Interviewer: One glutamate on the target, S-adenosylmethionine decarboxylase from Rhizobiaceae, is ringed by side chains from the starting nanobody. These are the two chains.

Target: MGELRSHRLSAVVSAPDEILNASADSLLTLARQAVADAELTTISWAKADFEPQGASIILLLQESHVALHAWPEYGKLTVDIHVCDFNRDNLGRARQVAEALSFADRYPDNRGLWSVQTMRGDGP

Starting nanobody: QVQLQESGGGLVQPGGSLRLSCAASGTLADIVWLGWYRQAPGKERELVASISGDGITDYAESVEGRFTISRDNVKNTLYLQMNSLKPEDTAMYYCRDELRKSWGQGTQVTVSS

The predicted pose of the binder on its target:
């Protein structure tokens, strides 16, 4: 029985207008593709479009979740990625999702905005 | 993995028009964020236009009003309509899956008398 570890990667990043103004459905599809490409599995999801603007999504994964919140009025996207290790190390997969959602090609300063934390739980 | 293939480039006179196509080997609807880029000789590759899955577009200032990006998920094709072409538009043009950062092979556009 291995040690329980969880990895949290989070940022508030600048994002392209075509992403910030996307519907919740489109934002959800973007996130699902990033997660699937990283070999993580989505179990369920929730989404909301807001008035007058903005959208939020959350993906429930087999190993935790990914959440995105679009704030067009601030030009920002909030990204939260949480994956747990159980029988495999998921930090690399979480970093792959973060890379896909970083937008650093267009906003290089985003690279310095990421927080990466690994937390450990004691075994019995 | 979806592969992208550009076509429609060629030689055209100033003021002329071309339409570039980008075909996906898989399903284009699975690529929710697409872009056209170009690279002139001796210059870095630059964004020309992008389009989201919702059809929201963005354009480089140098092409706004002259170029139009569109996608047709039924025909599985991304387009770039280029009007009022100038010699400065001469470049290799690439389509890109913006999420996966994967490129097509490119198609050459040459605007010359």
């Amino acid at each position: 029985m291995g040690e329980l570890r969880s990895h949290r990667l989070s940022a508030v990043v600048s994002a392209p207008d075509e992403i910030l103004n996307a519907s919740a459905d489109s934002l959800l599809t973007l996130a699902r593709q990033a997660v699937a490409d990283a070999e993580l599995t989505t179990i369920s999801w929730a989404k909301a479009d807001f008035e007058p603007q903005g959208a939020s999504i959350i993906l429930l994964l087999q190993e935790s979740h990914v959440a995105l919140h679009a704030w067009p009025e601030y030009g920002k996207l909030t990204v939260d990625i949480h994956v747990c290790d159980f029988n495999r190390d998921n930090l690399g997969r979480a970093r792959q999702v973060a890379e896909a959602l970083s937008f650093a090609d267009r906003y290089p300063d985003n690279r310095g905005l990421w927080s990466v934390q690994t937390m450990r739980g004691d075994g019995p | 993995q979806v592969q992208l293939q550009e076509s429609g480039g060629g030689l055209v006179q100033p003021g002329g028009s071309l339409r570039l196509s980008c075909a996906a080997s898989g399903t284009l609807a699975d690529i929710v964020w697409l872009g056209w880029y170009r690279q002139a000789p001796g210059k870095e590759r630059e964004l020309v236009a992008s389009i989201s899955g919702d059809g929201i577009t963005d354009y480089a200032e140098s092409v706004e009003g002259r170029f139009t990006i569109s996608r047709d998920n039924v025909k599985n094709t991304l387009y770039l309509q280029m009007n009022s072409l100038k010699p400065e538009d001469t470049a290799m043009y690439y389509c890109r899956d913006e999420l996966r950062k994967s490129w097509g092979q490119g198609t050459q556009v040459t605007v010359s008398s």

Designer: That is the target's Glu18, which accepts hydrogen bonds from the binder's Trp33 and Ser50. Numbering runs sequentially along each chain, without an antibody scheme. Every structure and binding effect here is computed, not measured. Each variant is compared with the parent, the best design so far.

Interviewer: In the binder, Ser50 in CDR2 bonds to target Glu18, and Glu98 in CDR3 forms a salt bridge with target Arg106. How would you categorise S50K+E98Q?

Designer: Strongly affinity-reducing, by prediction, with no reliable pose. Lysine complements Glu18 in charge but may be too long here, while glutamine gives up an ion pair.

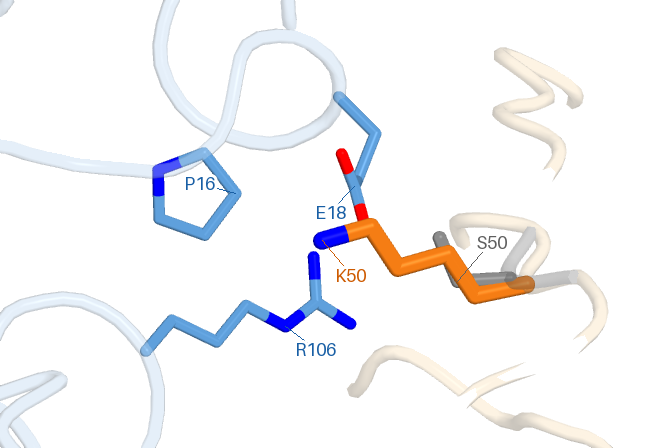
S50K overlaid on the parent's pose near Pro16, Glu18 and Arg106, with the old side chain gray, the new one orange and target residues blue. In every panel, a dashed line is a polar contact in that particular model; the text goes by what most predictions agree on, which may be fewer bonds.

Interviewer: Ile31 in CDR1 grazes target Gln33, and Asp54 in CDR2 hydrogen-bonds to target Ser23, backbone included. Is I31H+D54I going to bind worse?

Designer: Yes, far worse, the prediction says, and the binder cannot be placed with confidence. Isoleucine's side chain cannot make those bonds, though histidine may share the blame.

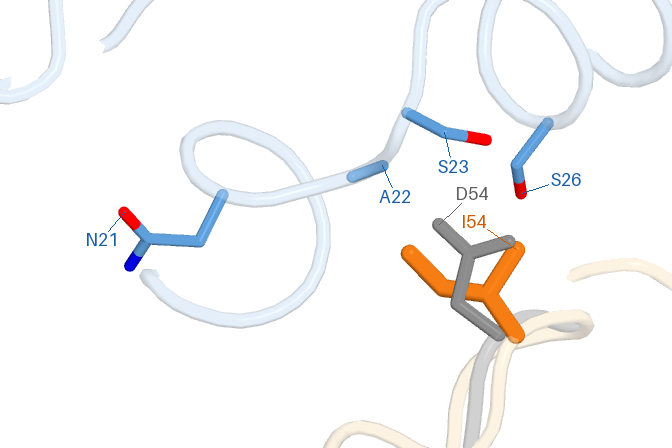
D54I overlaid on the parent's pose near target Asn21, Ala22, Ser23 and Ser26.

Interviewer: In CDR3, Glu98 pairs with target Arg106, and Arg100 with target Asp37. Does E98W+R100S make the binder stickier?

Designer: No, it is modelled as much less sticky, without a dependable pose. Removing two charge pairs while adding a bulky ring is probably too disruptive.

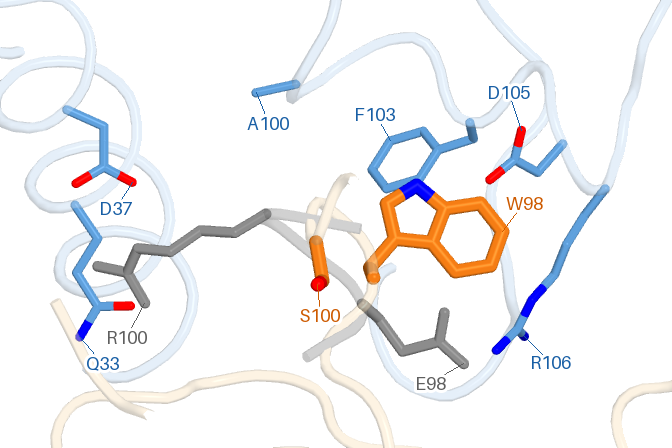
E98W+R100S overlaid on the parent's pose near target Asp37, Phe103 and Arg106.

Interviewer: Asp54 holds target Ser23, and Leu99 in CDR3 nestles against the target's Leu30, Gln33, Ala34 and Ala100. Is D54P+L99Y predicted to be the better binder?

Designer: No, predicted far worse, and its placement is uncertain. Proline drops the polar side chain and constrains the loop, while tyrosine may overfill a hollow that fits leucine.

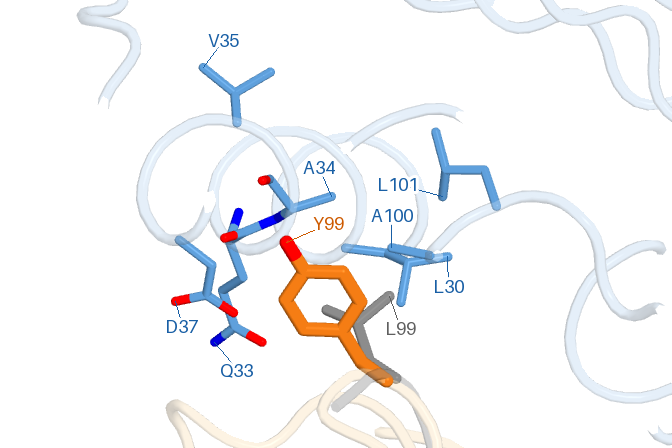
L99Y overlaid on the parent's pose near target Leu30, Gln33, Ala34 and Ala100.

Interviewer: CDR3's Arg96 and Arg100 form salt bridges with target Asp105 and Asp37, respectively. Is complex formation favoured or disfavoured by R96K+R100H?

Designer: Disfavoured, in the model. Lys96 keeps its bridge, but the shorter, mostly neutral His100 offers Asp37 only a hydrogen bond. Binder Val32 also loses target Gln33, and binder Leu99 loses target Ala34. The lost charge pair is a plausible cause.

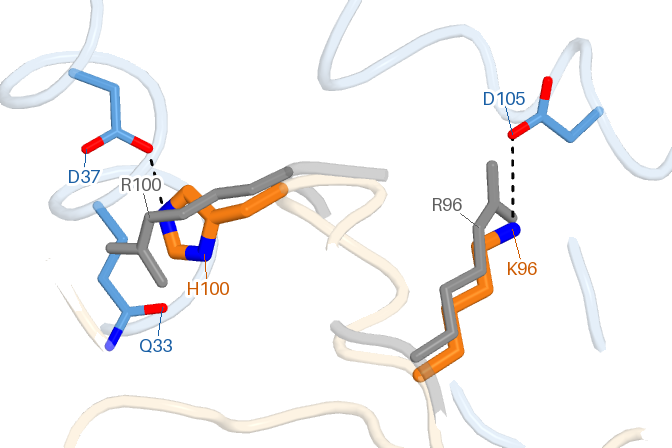
R96K+R100H beside target Gln33, Asp37 and Asp105.

Interviewer: The backbone of Asp30 in CDR1 bonds to target Gln33, and Ile56 in CDR2 rests on target Glu18 and Asn21. Is D30T+I56L a gain or a loss?

Designer: Seemingly a wash in predicted binding. Leu56 adds target Ala22 and Asp54 reaches target Ser26, but Thr30 and Val32 slip from target Gln33, and Lys101 loses its salt bridge to target Glu99. These may cancel out, and the parent stays.

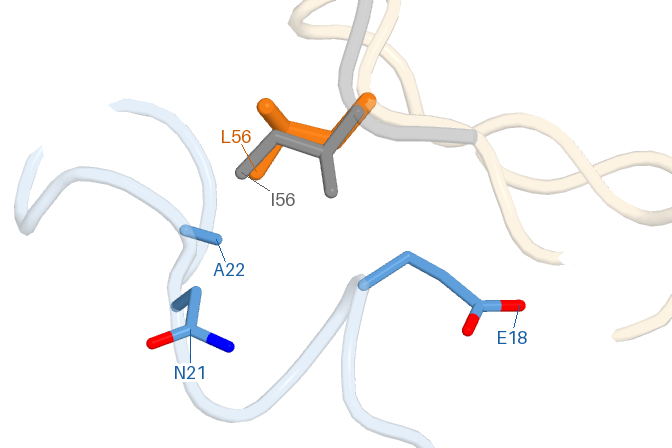
I56L beside target Glu18, Asn21 and Ala22.

Interviewer: Val32 in CDR1 lies against the target's Thr29, Leu30 and Gln33, and Arg96 pairs with target Asp105. Which category fits V32Y+R96N?

Designer: Predicted to be sharply affinity-reducing, with no convincing pose. Tyrosine may crowd the helix, and neutral asparagine cannot form the salt bridge.

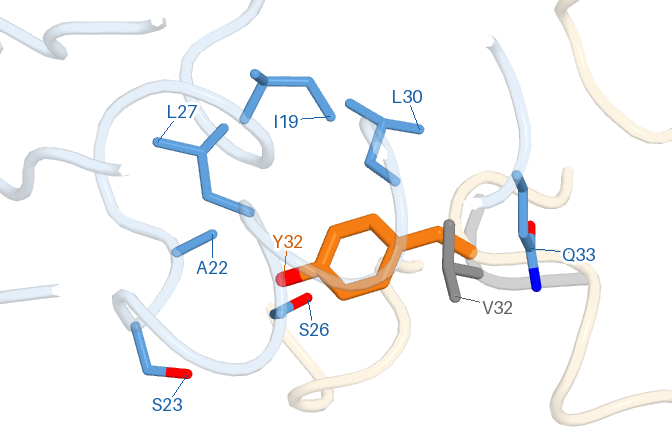
V32Y overlaid on the parent's pose near target Ser26, Leu30 and Gln33.

Interviewer: Is S50T alone going to bind worse, given serine's bond to target Glu18?

Designer: No, about equally, by prediction. Threonine keeps the hydroxyl and the bond. Binder Trp33 and Glu98 lose their hold on target Arg106, and Val32 on target Gln33, so those contacts look individually dispensable. It is not carried forward.

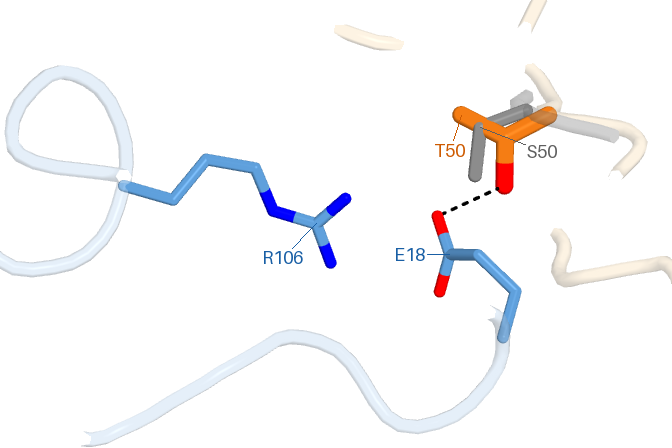
S50T beside target Glu18 and Arg106.

Interviewer: Ser50 bonds to target Glu18, and Arg100 pairs with target Asp37. Does S50E+R100K make it stickier?

Designer: No, computed to be far less sticky, with no trustworthy pose. Glu50 would put a longer, negative side chain against Glu18. That seems likelier to hurt than Lys100, which keeps its charge.

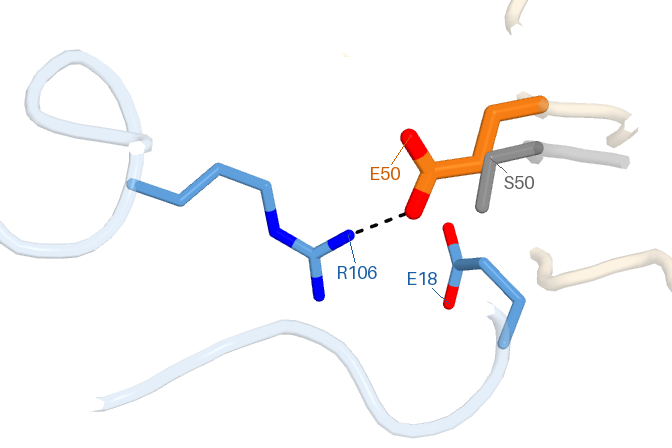
S50E beside target Glu18 and Arg106.

Interviewer: Ser50 and its CDR2 neighbour Ser52 both touch target Glu18. Is S50F+S52G predicted to be better?

Designer: No, predicted much worse, and no pose is secure. Phenylalanine replaces the hydroxyl with bulk, and glycine removes a contacting side chain. Position 50 appears to want something small and polar, although every large replacement came with a second mutation.

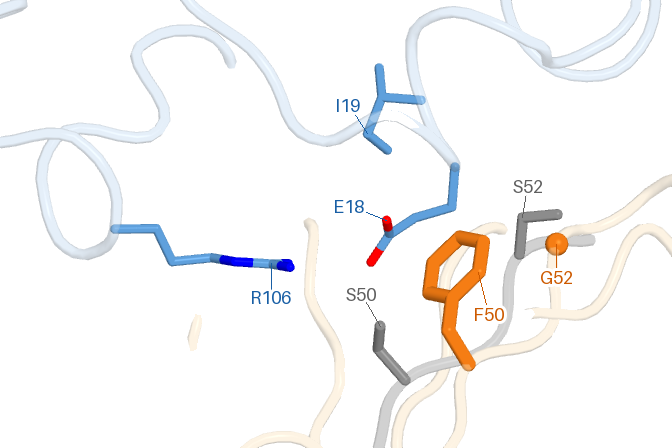
S50F+S52G beside target Glu18, Ile19 and Arg106.

Interviewer: Ile31 only brushes target Gln33, and Asp58 in CDR2 sits near the like charge of target Glu18. Does I31P+D58G favour the complex?

Designer: It is heavily disfavoured in the model, which finds no reliable placement. The contacts don't explain this, since glycine should relieve repulsion. Proline may distort CDR1, or glycine may loosen the backbone.

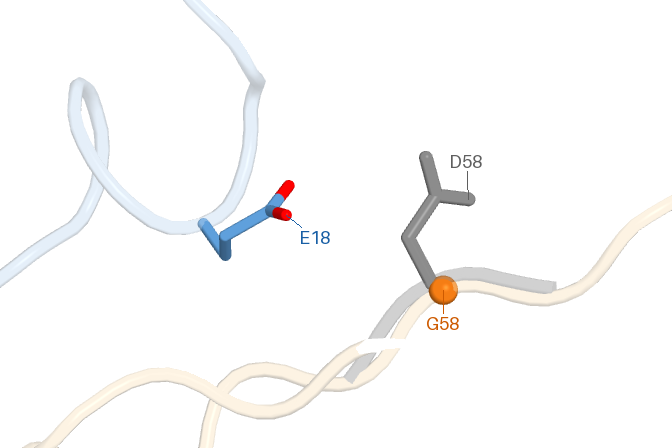
D58G overlaid on the parent's pose near target Glu18.

Interviewer: Ala29 in CDR1 hardly meets target Gln33, and Ser52 leans on target Glu18. Is A29N+S52F a gain or a loss?

Designer: Seemingly a gain in predicted binding, and it becomes the parent. Asn29 stays peripheral, while Phe52 spreads across the target's Glu18, Ile19, Ala22, Ser26 and Leu30. Binder Val32 gains a backbone bond to target Gln33, Asp54 trades its bond to target Ser23's backbone for one with Ser26, and Ile56 leaves target Asn21. The ring probably covers a hydrophobic patch that serine left open, though it is not tested alone.

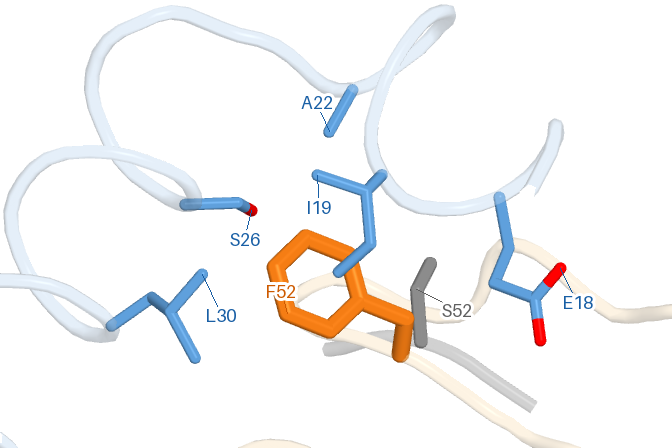
S52F beside target Glu18, Ile19, Ala22, Ser26 and Leu30.

Interviewer: Asp30 holds target Gln33 through its backbone. How would you categorise D30N?

Designer: Affinity-enhancing, by prediction, so it is the new parent. The bond persists and no contacts change, leaving the gain unexplained. Shedding a negative charge may help against this acidic site.

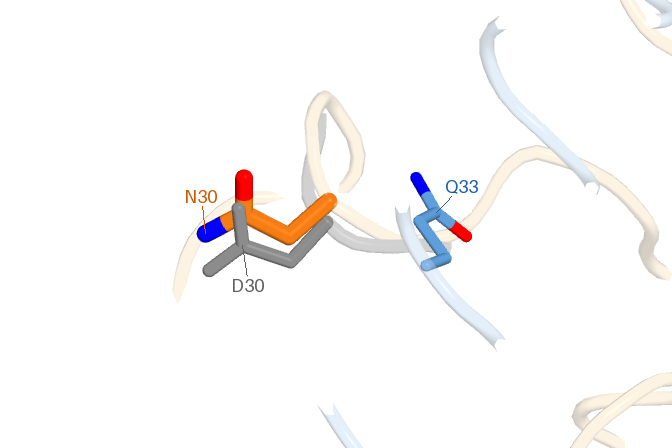
D30N beside target Gln33.

Interviewer: Ile56 now rests only on target Glu18, and Asp58 still faces that residue's charge. Is I56N+D58K going to bind worse?

Designer: No, it is expected to bind better, and both mutations carry forward. Asn56 touches target Glu18 and Ala22 and bonds to the backbone of Asn21. Lys58 lies along Glu18 and forms a salt bridge with target Asp17, while binder Trp33 loses some Glu18 packing. Turning repulsion into attraction probably helps, but the new hydrogen bond may too.

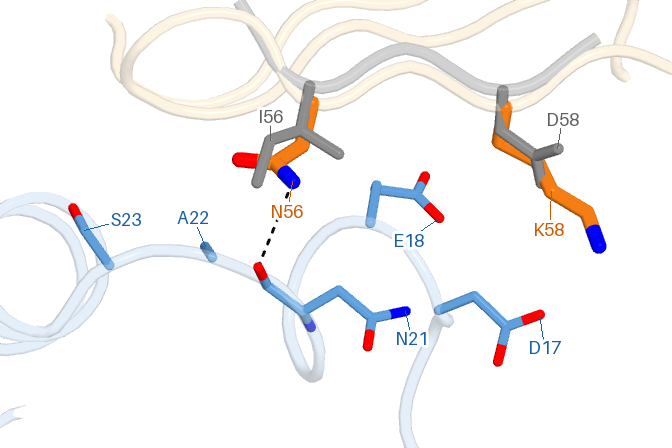
I56N+D58K beside target Asp17, Glu18, Asn21 and Ala22.

Interviewer: Asn30 has the backbone bond to target Gln33, and Arg96 the bridge to target Asp105. Does N30R+R96Y make it stickier?

Designer: No, far less sticky, as modelled. Arg30 keeps its bond and Trp33 regains its Glu18 packing, but Tyr96 only hydrogen-bonds to Asp105. Asp54 also loses its bond to target Ser23, and Lys101 its bridge to target Glu99. Weaker charge pairing along CDR3 is the likely cost.

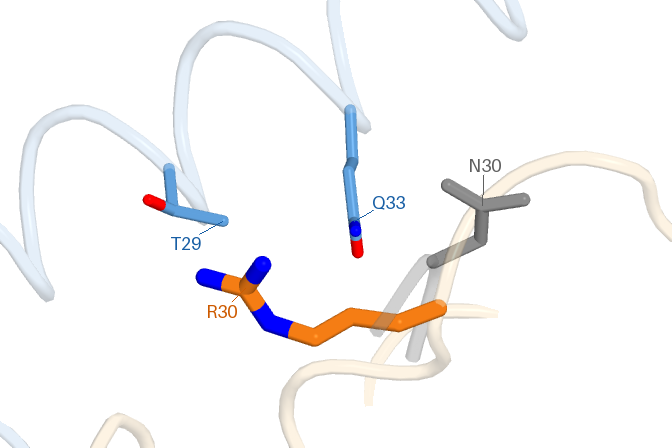
N30R beside target Thr29 and Gln33.

Interviewer: Asn30 and Val32 both make backbone bonds to target Gln33, and Val32 also sits against target Thr29 and Leu30. Is N30L+V32M predicted to be better?

Designer: No, predicted worse. Leu30 in the binder keeps its bond, but Met32 loses its own and shifts from the target's Leu30 toward Ser26. Phe52 leaves target Glu18, and Asp54 is left bonding only to Ser23's backbone. Extra packing by Trp33 on target Glu18 and Leu47 on target Arg106 does not compensate. The longer methionine may unsettle neighbouring CDR2.

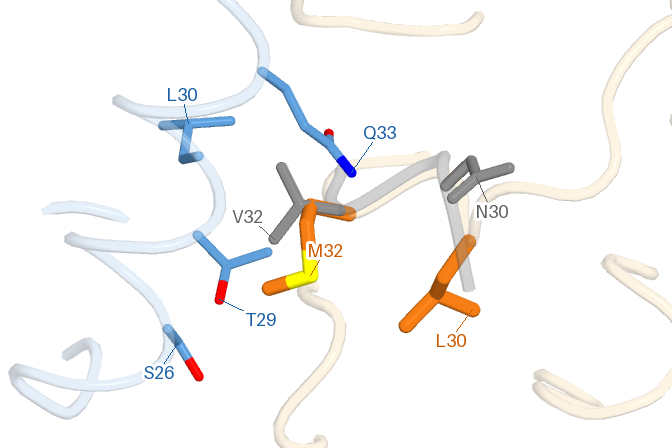
N30L+V32M beside target Ser26, Thr29, Leu30 and Gln33.

Interviewer: Which design comes out best overall?

Designer: The one carrying A29N+D30N+S52F+I56N+D58K, predicted to bind far better than the start, with a confidently modelled interface.

Final nanobody: QVQLQESGGGLVQPGGSLRLSCAASGTLNNIVWLGWYRQAPGKERELVASIFGDGNTKYAESVEGRFTISRDNVKNTLYLQMNSLKPEDTAMYYCRDELRKSWGQGTQVTVSS

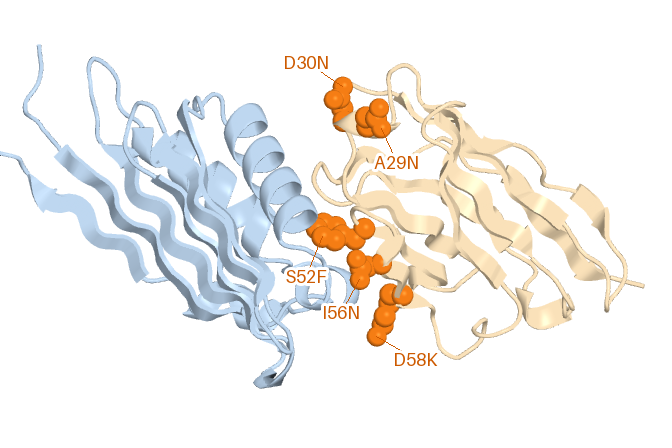
The final complex, with the target pale blue, the binder pale orange and side chains that differ from the start as orange spheres.

Interviewer: What does this target want from a binder?

Designer: The predictions favour hydrophobic contacts bordered by complementary charges. Binder Phe52 covers the patch around target Ile19 and Leu30, Trp33 meets target Pro16, Ile19 and Phe103, and the aliphatic Val32 and Leu99 fit against the helices. Target Glu18 suits a small hydroxyl at binder position 50, with Asn56 and Lys58 serving the neighbouring Asn21 and Asp17. Binder Asp54 supplies hydrogen bonds near target Ser23, and position 30 does better as asparagine than aspartate. In CDR3, Arg96, Arg100 and Lys101 answer the target's Asp105, Asp37 and Glu99, while Glu98 pairs with its Arg106.

The predictions argue against bulk at binder positions 32, 50 and 99, acids facing Glu18, a nonpolar residue at 54, replacing Ile31, and losing the positive charge at 96 or 100. Those cautions rest on paired mutations, so blame for any single position remains an inference.